Client: The target is prostamide/prostaglandin F synthase from Bryopsida.

Target sequence: MSTEKGSRAVADALKDIEVEKIRGPGDSQNVKLSSFWEDQPVVLHVLRRFGCQLCRGQSVEMAKMLSQLEANNVRVVGIGLEKFGLEEFEENNYWKSELYIDNEKKIHKALALTKVGWVGTFMMLFANKSVKEAAQKTKDTPGNFQGDGRQLGATFVMAKGGELLLDHRQKDFGDQPTNAEILTALGLDPNQA

Starting binder sequence: NPNSPQTRDYLRFLLRDRAMLEELLRRARAAGDDELVELTERMLRFLDLEIAQVENGEEPPDDAEYRRELFEVAARFAAAAKEFLANN

Modelled complex:
């Protein structure tokens, strides 16, 4: 059961977690999550591993709405779970906004985000139509198998102050909210991407 | 937490996968495809282990011997299943 819209439960669960800055404003190398929604709405994208072909494609797709989000004073923050593959990820510009690392998976633990087993991983790749379609669409995007490939992520959209507008926790490797869903959650026109 | 919405969604996916493998097993038996029967039965045993661990709130197995055996069986299963589905 997803967290109800308007709730602060997710923000409250995450507010004191600190993440390591890779690219973002300010002088501090460790940043408290609550700072991301303190002064403006935020799209908080909790990434899977950086080497994942699907994750890279998801990041490229989200980049298409960045100009609209910036024009509407919406902060966009990506959070990785590890540094494996970070250098290549940055060099290829898959994610074009602020980036941080949660090295101890504090977000995943606090929210009990699913870590799939090896059988579930195989079945997603073999038989899950959504995952197979996503893989076909990203077949020309390079990938590798370094890192924690079984940890699922999430995308949260929060109003200024942390009120939840969208709670999208990945159900499989190809699962992400559409840009239209994110824009709609923010009260923006989903057709002006 | 075995009662979280995400854990329940994942378990639902595993159970759907189980039903798919059971149907494939019935078809393989009817066609006399002994290799696919054996490989599908082995995949079901691995899947049932993972389902039980998810139901108990345990992390999925990740030791090297488990991975080696699973990957060998899964690779053979994928090849056999692909050929069977193309011909039936």
């Amino acid at each position: 059961m997803s967290t109800e819209k308007g709730s602060r439960a997710v923000a409250d669960a995450l507010k004191d977690i600190e993440v390591e800055k890779i690219r973002g404003p300010g002088d501090s190398q460790n940043v408290k999550l609550s700072s991301f929604w303190e002064d403006q709405p935020v799209v908080l994208h909790v990434l899977r591993r950086f080497g994942c072909q699907l994750c890279r494609g998801q990041s490229v797709e989200m980049a298409k709405m960045l100009s609209q989000l910036e024009a509407n004073n919406v902060r966009v923050v990506g959070i990785g779970l590890e540094k494996f593959g970070l250098e290549e990820f940055e060099e290829n510009n898959y994610w074009k906004s602020e980036l941080y690392i949660d090295n101890e998976k504090k977000i995943h633990k606090a929210l009990a985000l699913t870590k799939v087993g090896w059988v579930g991983t195989f079945m997603m790749l073999f038989a899950n139509k959504s995952v197979k379609e996503a893989a076909q669409k990203t077949k020309d995007t390079p990938g590798n198998f370094q890192g924690d490939g079984r940890q699922l992520g999430a995308t949260f959209v929060m109003a200024k102050g942390g009120e939840l507008l969208l709670d999208h926790r990945q159900k499989d490797f190809g699962d992400q909210p559409t840009n239209a869903e994110i824009l709609t959650a923010l009260g923006l026109d989903p057709n002006q991407a | 937490n075995p009662n979280s919405p995400q854990t329940r969604d994942y378990l639902r996916f595993l159970l759907r996968d189980r039903a798919m493998l059971e149907e494939l097993l019935r078809r393989a038996r009817a066609a006399g495809d002994d290799e696919l029967v054996e490989l599908t039965e082995r995949m079901l045993r691995f899947l049932d282990l993972e389902i039980a661990q998810v139901e108990n709130g345990e992390e999925p197995p990740d030791d090297a011997e488990y991975r080696r055996e699973l990957f060998e069986v899964a690779a053979r299963f994928a090849a056999a299943a692909k050929e069977f589905l193309a011909n039936n």

Consultant: All structures and outcomes discussed here are computed, with no measured affinities behind them.

Client: What happens with P61D in the binder?

Consultant: P61 sits in a loop and only grazes the target's W118 and R150. The substitution is predicted to be tolerated, with little change either way. D61 still brushes W118, so there seems little contact to gain or lose. The starting sequence remains the working design.

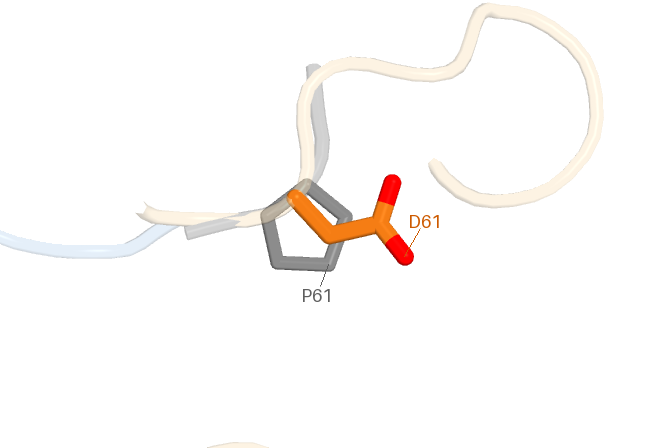
P61D, with no target residue near enough to draw; close-ups show old side chains in gray, new ones in orange and target residues in blue. Here and below, any dashes link polar atoms that lie close in one sampled model; the text goes by what most predictions agree on, which may be fewer bonds.

Client: And S4T?

Consultant: S4, in the loop before helix 1, lightly touches the target's A112. This mutant is predicted to strengthen binding and becomes the working design. T4 is no more engaged than serine was, but the binder's Q6 gains a hydrogen bond to the target's T114. The benefit may be indirect, through how the start of the helix sits.

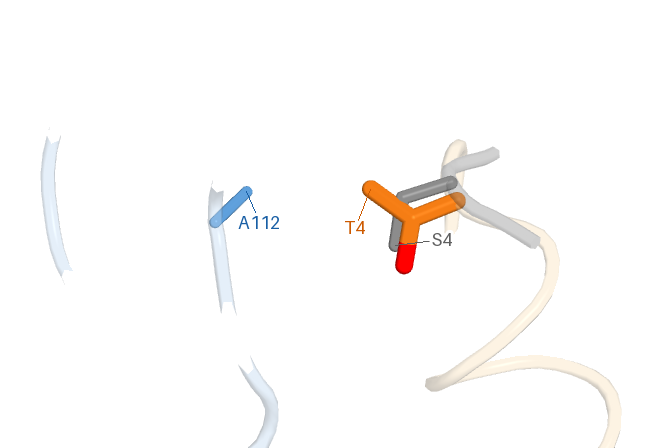
S4T beside the target's A112.

Client: What does E50R do?

Consultant: E50, on helix 2, lies against the target's G117 and V119 and hydrogen-bonds to the backbone of G117, V119 and G120. Arginine is predicted to be severely damaging. The binder adopts a different pose, with R50 just skimming W118. Glutamate probably suits this spot because it can accept hydrogen bonds from the exposed backbone NH groups at the start of a target helix, which arginine's side chain cannot. E50 stays.

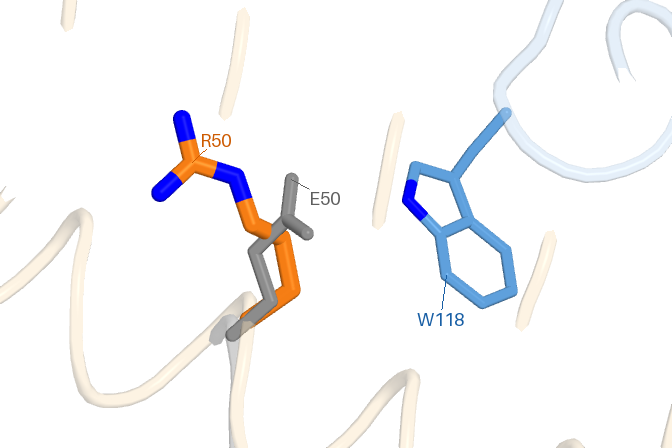
E50R near the target's W118, with the old binder superimposed on the new pose.

Client: How does F77Y fare?

Consultant: F77, on helix 3, rests against the target's F122 and F126. Binding is predicted to weaken, so phenylalanine is retained. Y77 keeps F122 but loses F126, and the binder's Q6 loses its hydrogen bond to T114. The added hydroxyl may fit poorly in this nonpolar, aromatic patch.

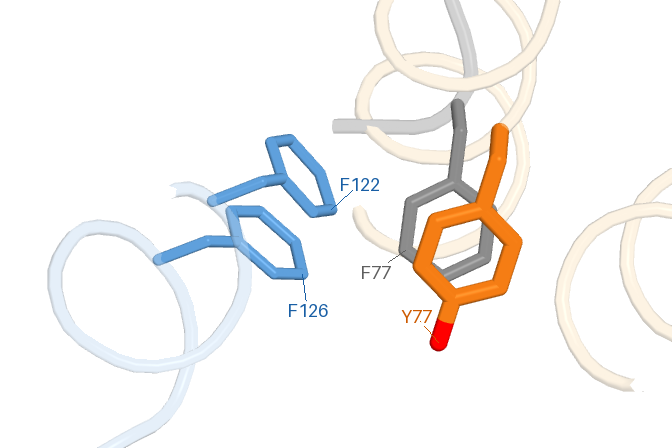
F77Y with the target's F122 and F126.

Client: What about E50L together with A74I?

Consultant: E50 bonds to the target backbone around G117 to G120, while A74, on helix 3, contacts the target's F122. The pair is predicted to weaken binding greatly and is dropped. L50 still touches G117 and V119, and I74 still meets F122, but leucine cannot make glutamate's hydrogen bonds. The binder's Q6 also lets go of L113 and T114. The missing bonds at position 50 are a plausible cause, though isoleucine's bulk may contribute.

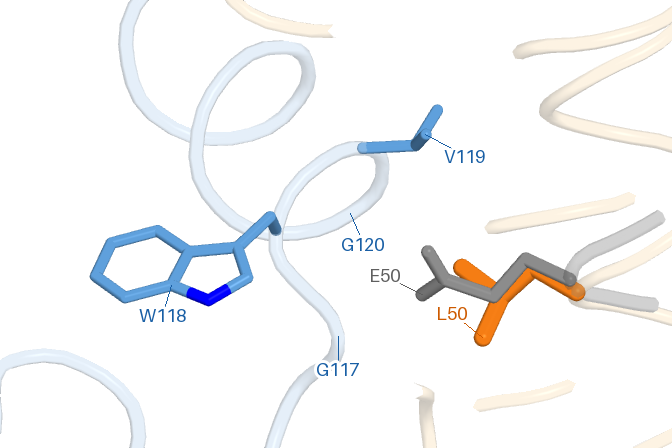
E50L beside the target's G117, W118, V119 and G120.

Client: What is the prediction for L70K?

Consultant: L70, on helix 3, nestles against the target's W118 and V119. Lysine is predicted to be highly damaging, so leucine stays. The pose changes, and K70 has no consistent contact with the target. A charged group is probably a poor replacement for a hydrocarbon covering those hydrophobic side chains.

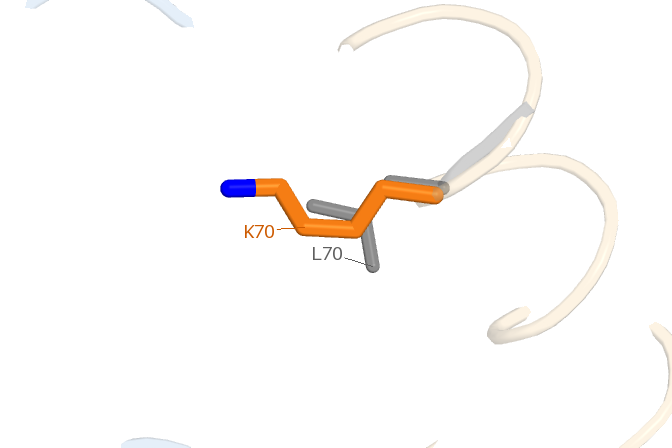
L70K, with the old binder superimposed on the new pose and no target residue near enough to draw.

Client: And P5N?

Consultant: P5, early in helix 1, makes no lasting contact with the target. Asparagine is predicted to be tolerated but brings no clear gain, and the working design keeps proline. N5 touches and hydrogen-bonds to the target's S2. A bond so near the end of a chain, which is often mobile, may be worth little.

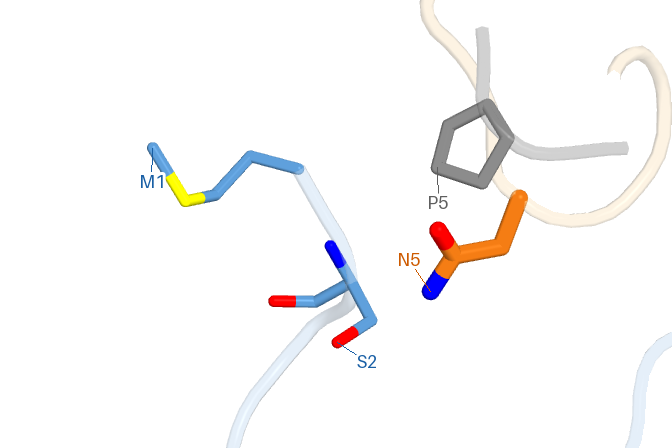
P5N with the target's M1 and S2.

Client: What comes of D17S with L49F?

Consultant: D17, on helix 1, lies against the target's M123, and L49, on helix 2, has no steady partner on the target. Together the substitutions are predicted to be advantageous, and both join S4T in the working design. S17 still contacts M123, and F49 remains out of contact. The binder's Q6 shifts from L113 and T114 to touch A112 and hydrogen-bond to the backbone of L111 and A112. Removing a charge beside methionine could help, as could altered packing within the binder, but neither substitution can be credited alone.

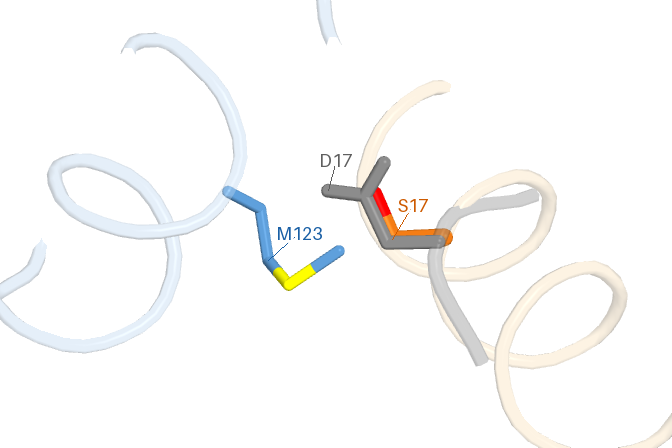
D17S against the target's M123.

Client: How about F13M with E50T?

Consultant: In the working design, F13 on helix 1 spans the target's G120, M123, M124 and N128. E50 touches G117 and V119 and now bonds to the backbone of W118, V119 and G120. This mutant is predicted to weaken binding and is set aside. M13 holds only M124, while T50 touches only V119 and makes none of those bonds. The binder's Q6 returns to L113 and T114. Methionine lacks the ring's broad face and threonine is probably too short, so either could be responsible.

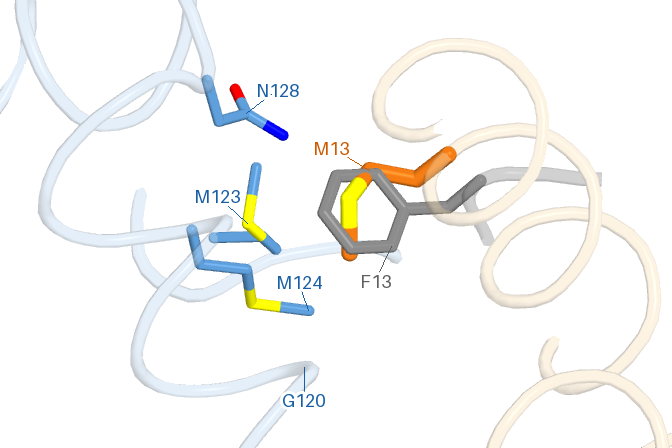
F13M with the target's G120, M123, M124 and N128.

Client: What happens with E50M and A81S?

Consultant: E50 supplies those backbone hydrogen bonds, whereas A81, on helix 3, only brushes the target's F126. The combination is predicted to be severely damaging and is not kept. No reliable binding pose emerges, so new contacts cannot be described. Methionine's lack of a carboxylate fits the other results at position 50, although the effect of A81S cannot be separated out.

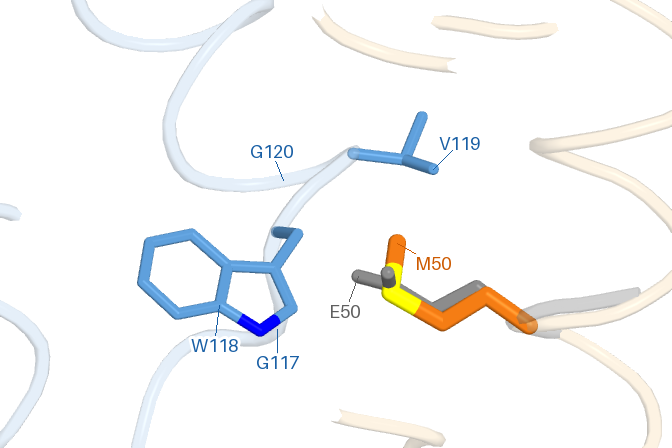
E50M by the target's G117, W118, V119 and G120, with the mutant superimposed on the earlier design's pose.

Client: What does P61D do in the current working design?

Consultant: Here the backbone of P61 hydrogen-bonds to the target's W118. The substitution is now predicted to be damaging, and proline stays. D61 merely grazes W118, and the binder's Q6 trades its packing against A112 for R169. Proline's rigidity may hold the loop in position for that bond. The starting design had no such bond to lose, which could explain the different outcomes.

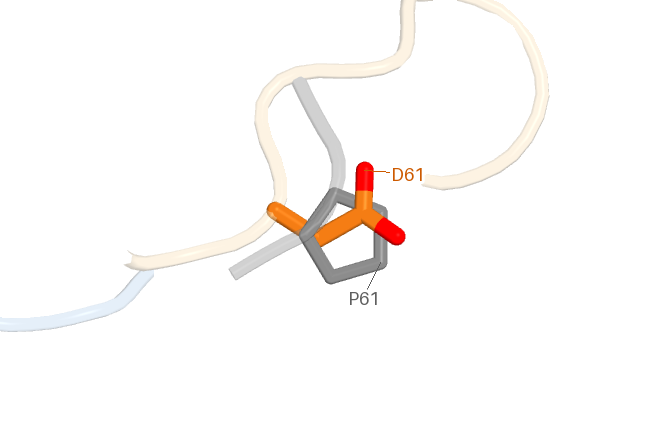
P61D, with no target residue near enough to draw.

Client: And L70H?

Consultant: L70 covers the target's W118 and V119. Histidine is predicted to weaken binding, so it is not adopted. H70 keeps W118 but loses V119, and the binder's Q6 moves back to L113 and T114. As with lysine, a more polar side chain seems to match this hydrophobic surface less well than leucine.

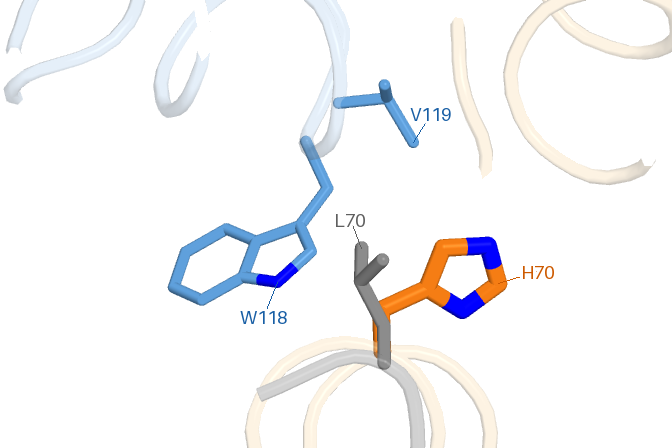
L70H with the target's W118 and V119.

Client: What about L47F plus F71P?

Consultant: L47, on helix 2, touches the target's V119, and F71, on helix 3, lies against W118. The prediction is that the pair is damaging, leaving the working design unchanged. F47 keeps V119 and also reaches M123, but P71 has no stable target contact, and the binder's Q6 again moves to L113 and T114. Proline removes an aromatic partner for W118 and may distort the helix, though the effect of L47F alone is unknown.

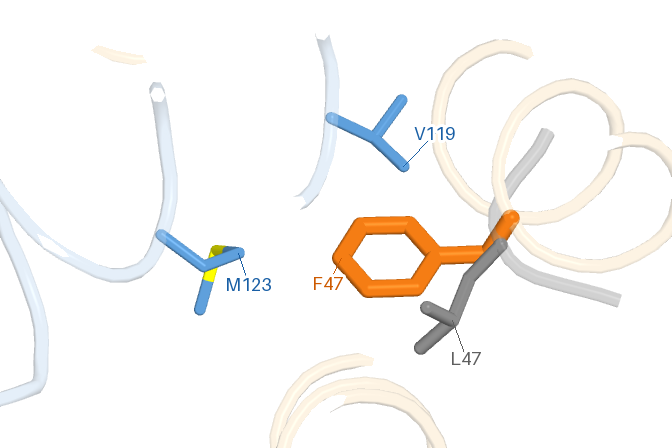
L47F with the target's V119 and M123.

Client: How do Q6F and A74M fare together?

Consultant: Q6, on helix 1, touches the target's A112 and bonds to the backbone of L111 and A112, while A74 meets F122. Binding is predicted to weaken sharply, and neither substitution is kept. F6 lies against R169 without those bonds, and M74 touches V119 as well as F122. The binder's loop also suffers: P60 leaves G117, and P61 and D62 lose their hydrogen bonds to W118. Losing the glutamine amide, crowding by methionine, or both may unseat the binder.

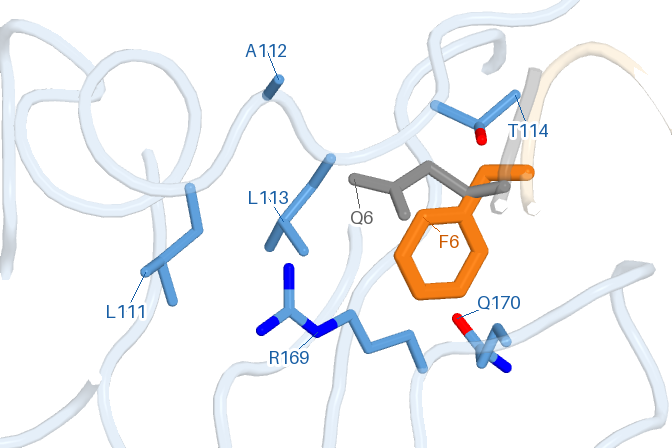
Q6F with the target's L111, A112, L113, T114, R169 and Q170.

Client: What is predicted for M20H with E50L?

Consultant: M20, on helix 1, contacts the target's A127, and E50 bonds to the backbone from W118 to G120. This mutant is predicted to be very damaging and is discarded. It has no dependable pose from which to read contacts. Every replacement of E50 has accompanied a predicted loss, which makes leucine the natural suspect, but histidine may add to the harm.

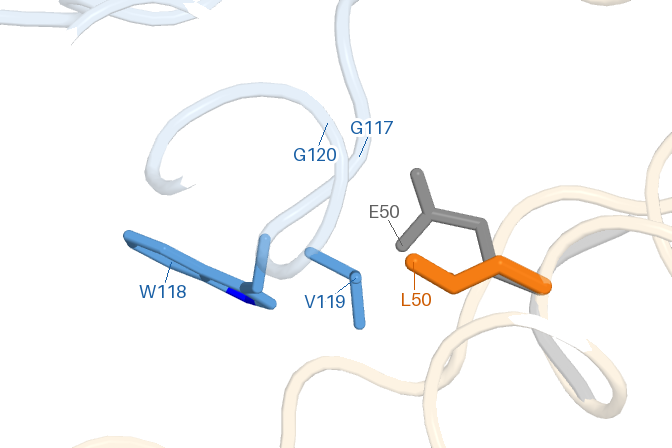
E50L by the target's G117, W118, V119 and G120, with the mutant superimposed on the earlier design's pose.

Client: And Y66F with K82R?

Consultant: Both are on helix 3, where Y66 skims the target's W118 and V119 and K82 rests on F126. The pair is predicted to be tolerated, with no clear advantage, so the working design stands. F66 sits more firmly against W118 and R82 keeps F126, but the binder's D62 loses its hydrogen bond to W118. These conservative changes may simply trade one interaction for another.

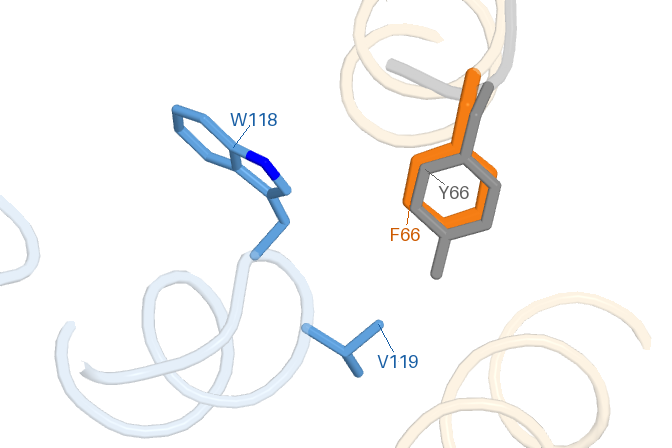
Y66F with the target's W118 and V119.

Client: What about A74I with K82W?

Consultant: A74 contacts the target's F122, and K82 contacts F126. These substitutions are predicted to weaken binding and are not carried forward. I74 still meets F122, but W82 finds no steady contact. The binder's A78 also loses F126, and P61 loses its backbone bond to W118. Extra bulk may shift helix 3, although the contacts do not show which substitution is responsible.

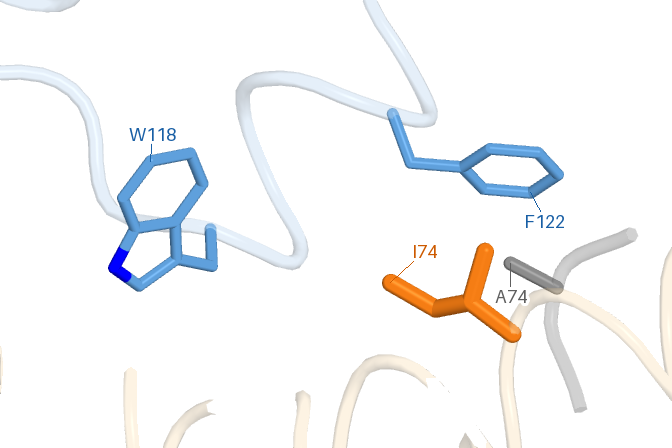
A74I with the target's W118 and F122.

Client: Which design is best overall?

Consultant: It is the one carrying S4T, D17S and L49F, which has a confidently modelled interface and is predicted to bind more strongly than the start.

Final binder sequence: NPNTPQTRDYLRFLLRSRAMLEELLRRARAAGDDELVELTERMLRFLDFEIAQVENGEEPPDDAEYRRELFEVAARFAAAAKEFLANN

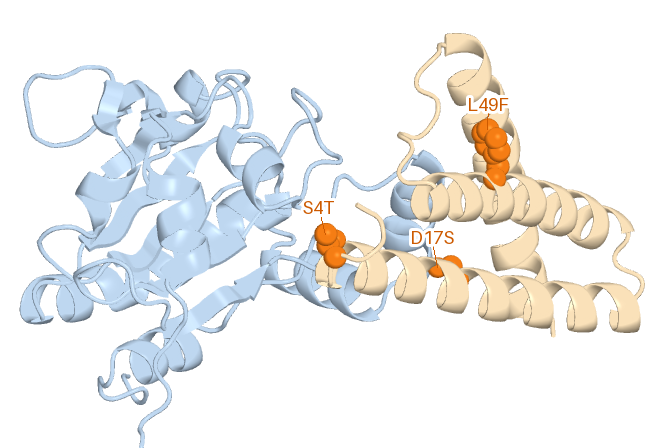
The final complex, with the target in pale blue, the binder in pale orange and side chains that differ from the start as orange spheres.

Client: So what does this target want from a binder?

Consultant: The predictions favor a hydrophobic cover over the target helix from W118 to A127, held by polar contacts. Glutamate at binder position 50 has the strongest support, bonding to the backbone at that helix's start. Glutamine at 6 offers hydrogen bonds near the target's L111 and A112, and proline at 61 appears to position the loop beside W118.

For the cover, the predictions favor leucine at 70 against the target's W118 and V119, and phenylalanine at 77 against F122 and F126. The binder's F13 and F71 supply further aromatic surface and A74 stays small, though those positions changed only in pairs. Y10 also makes broad contact but is untested. Threonine at 4 is favored, as are serine at 17 and phenylalanine at 49 in combination.

The predictions argue against replacing E50 or adding polarity at 70 or 77 and, less firmly, against bulk at 74 or proline within helix 3. An added contact alone does not ensure stronger predicted binding.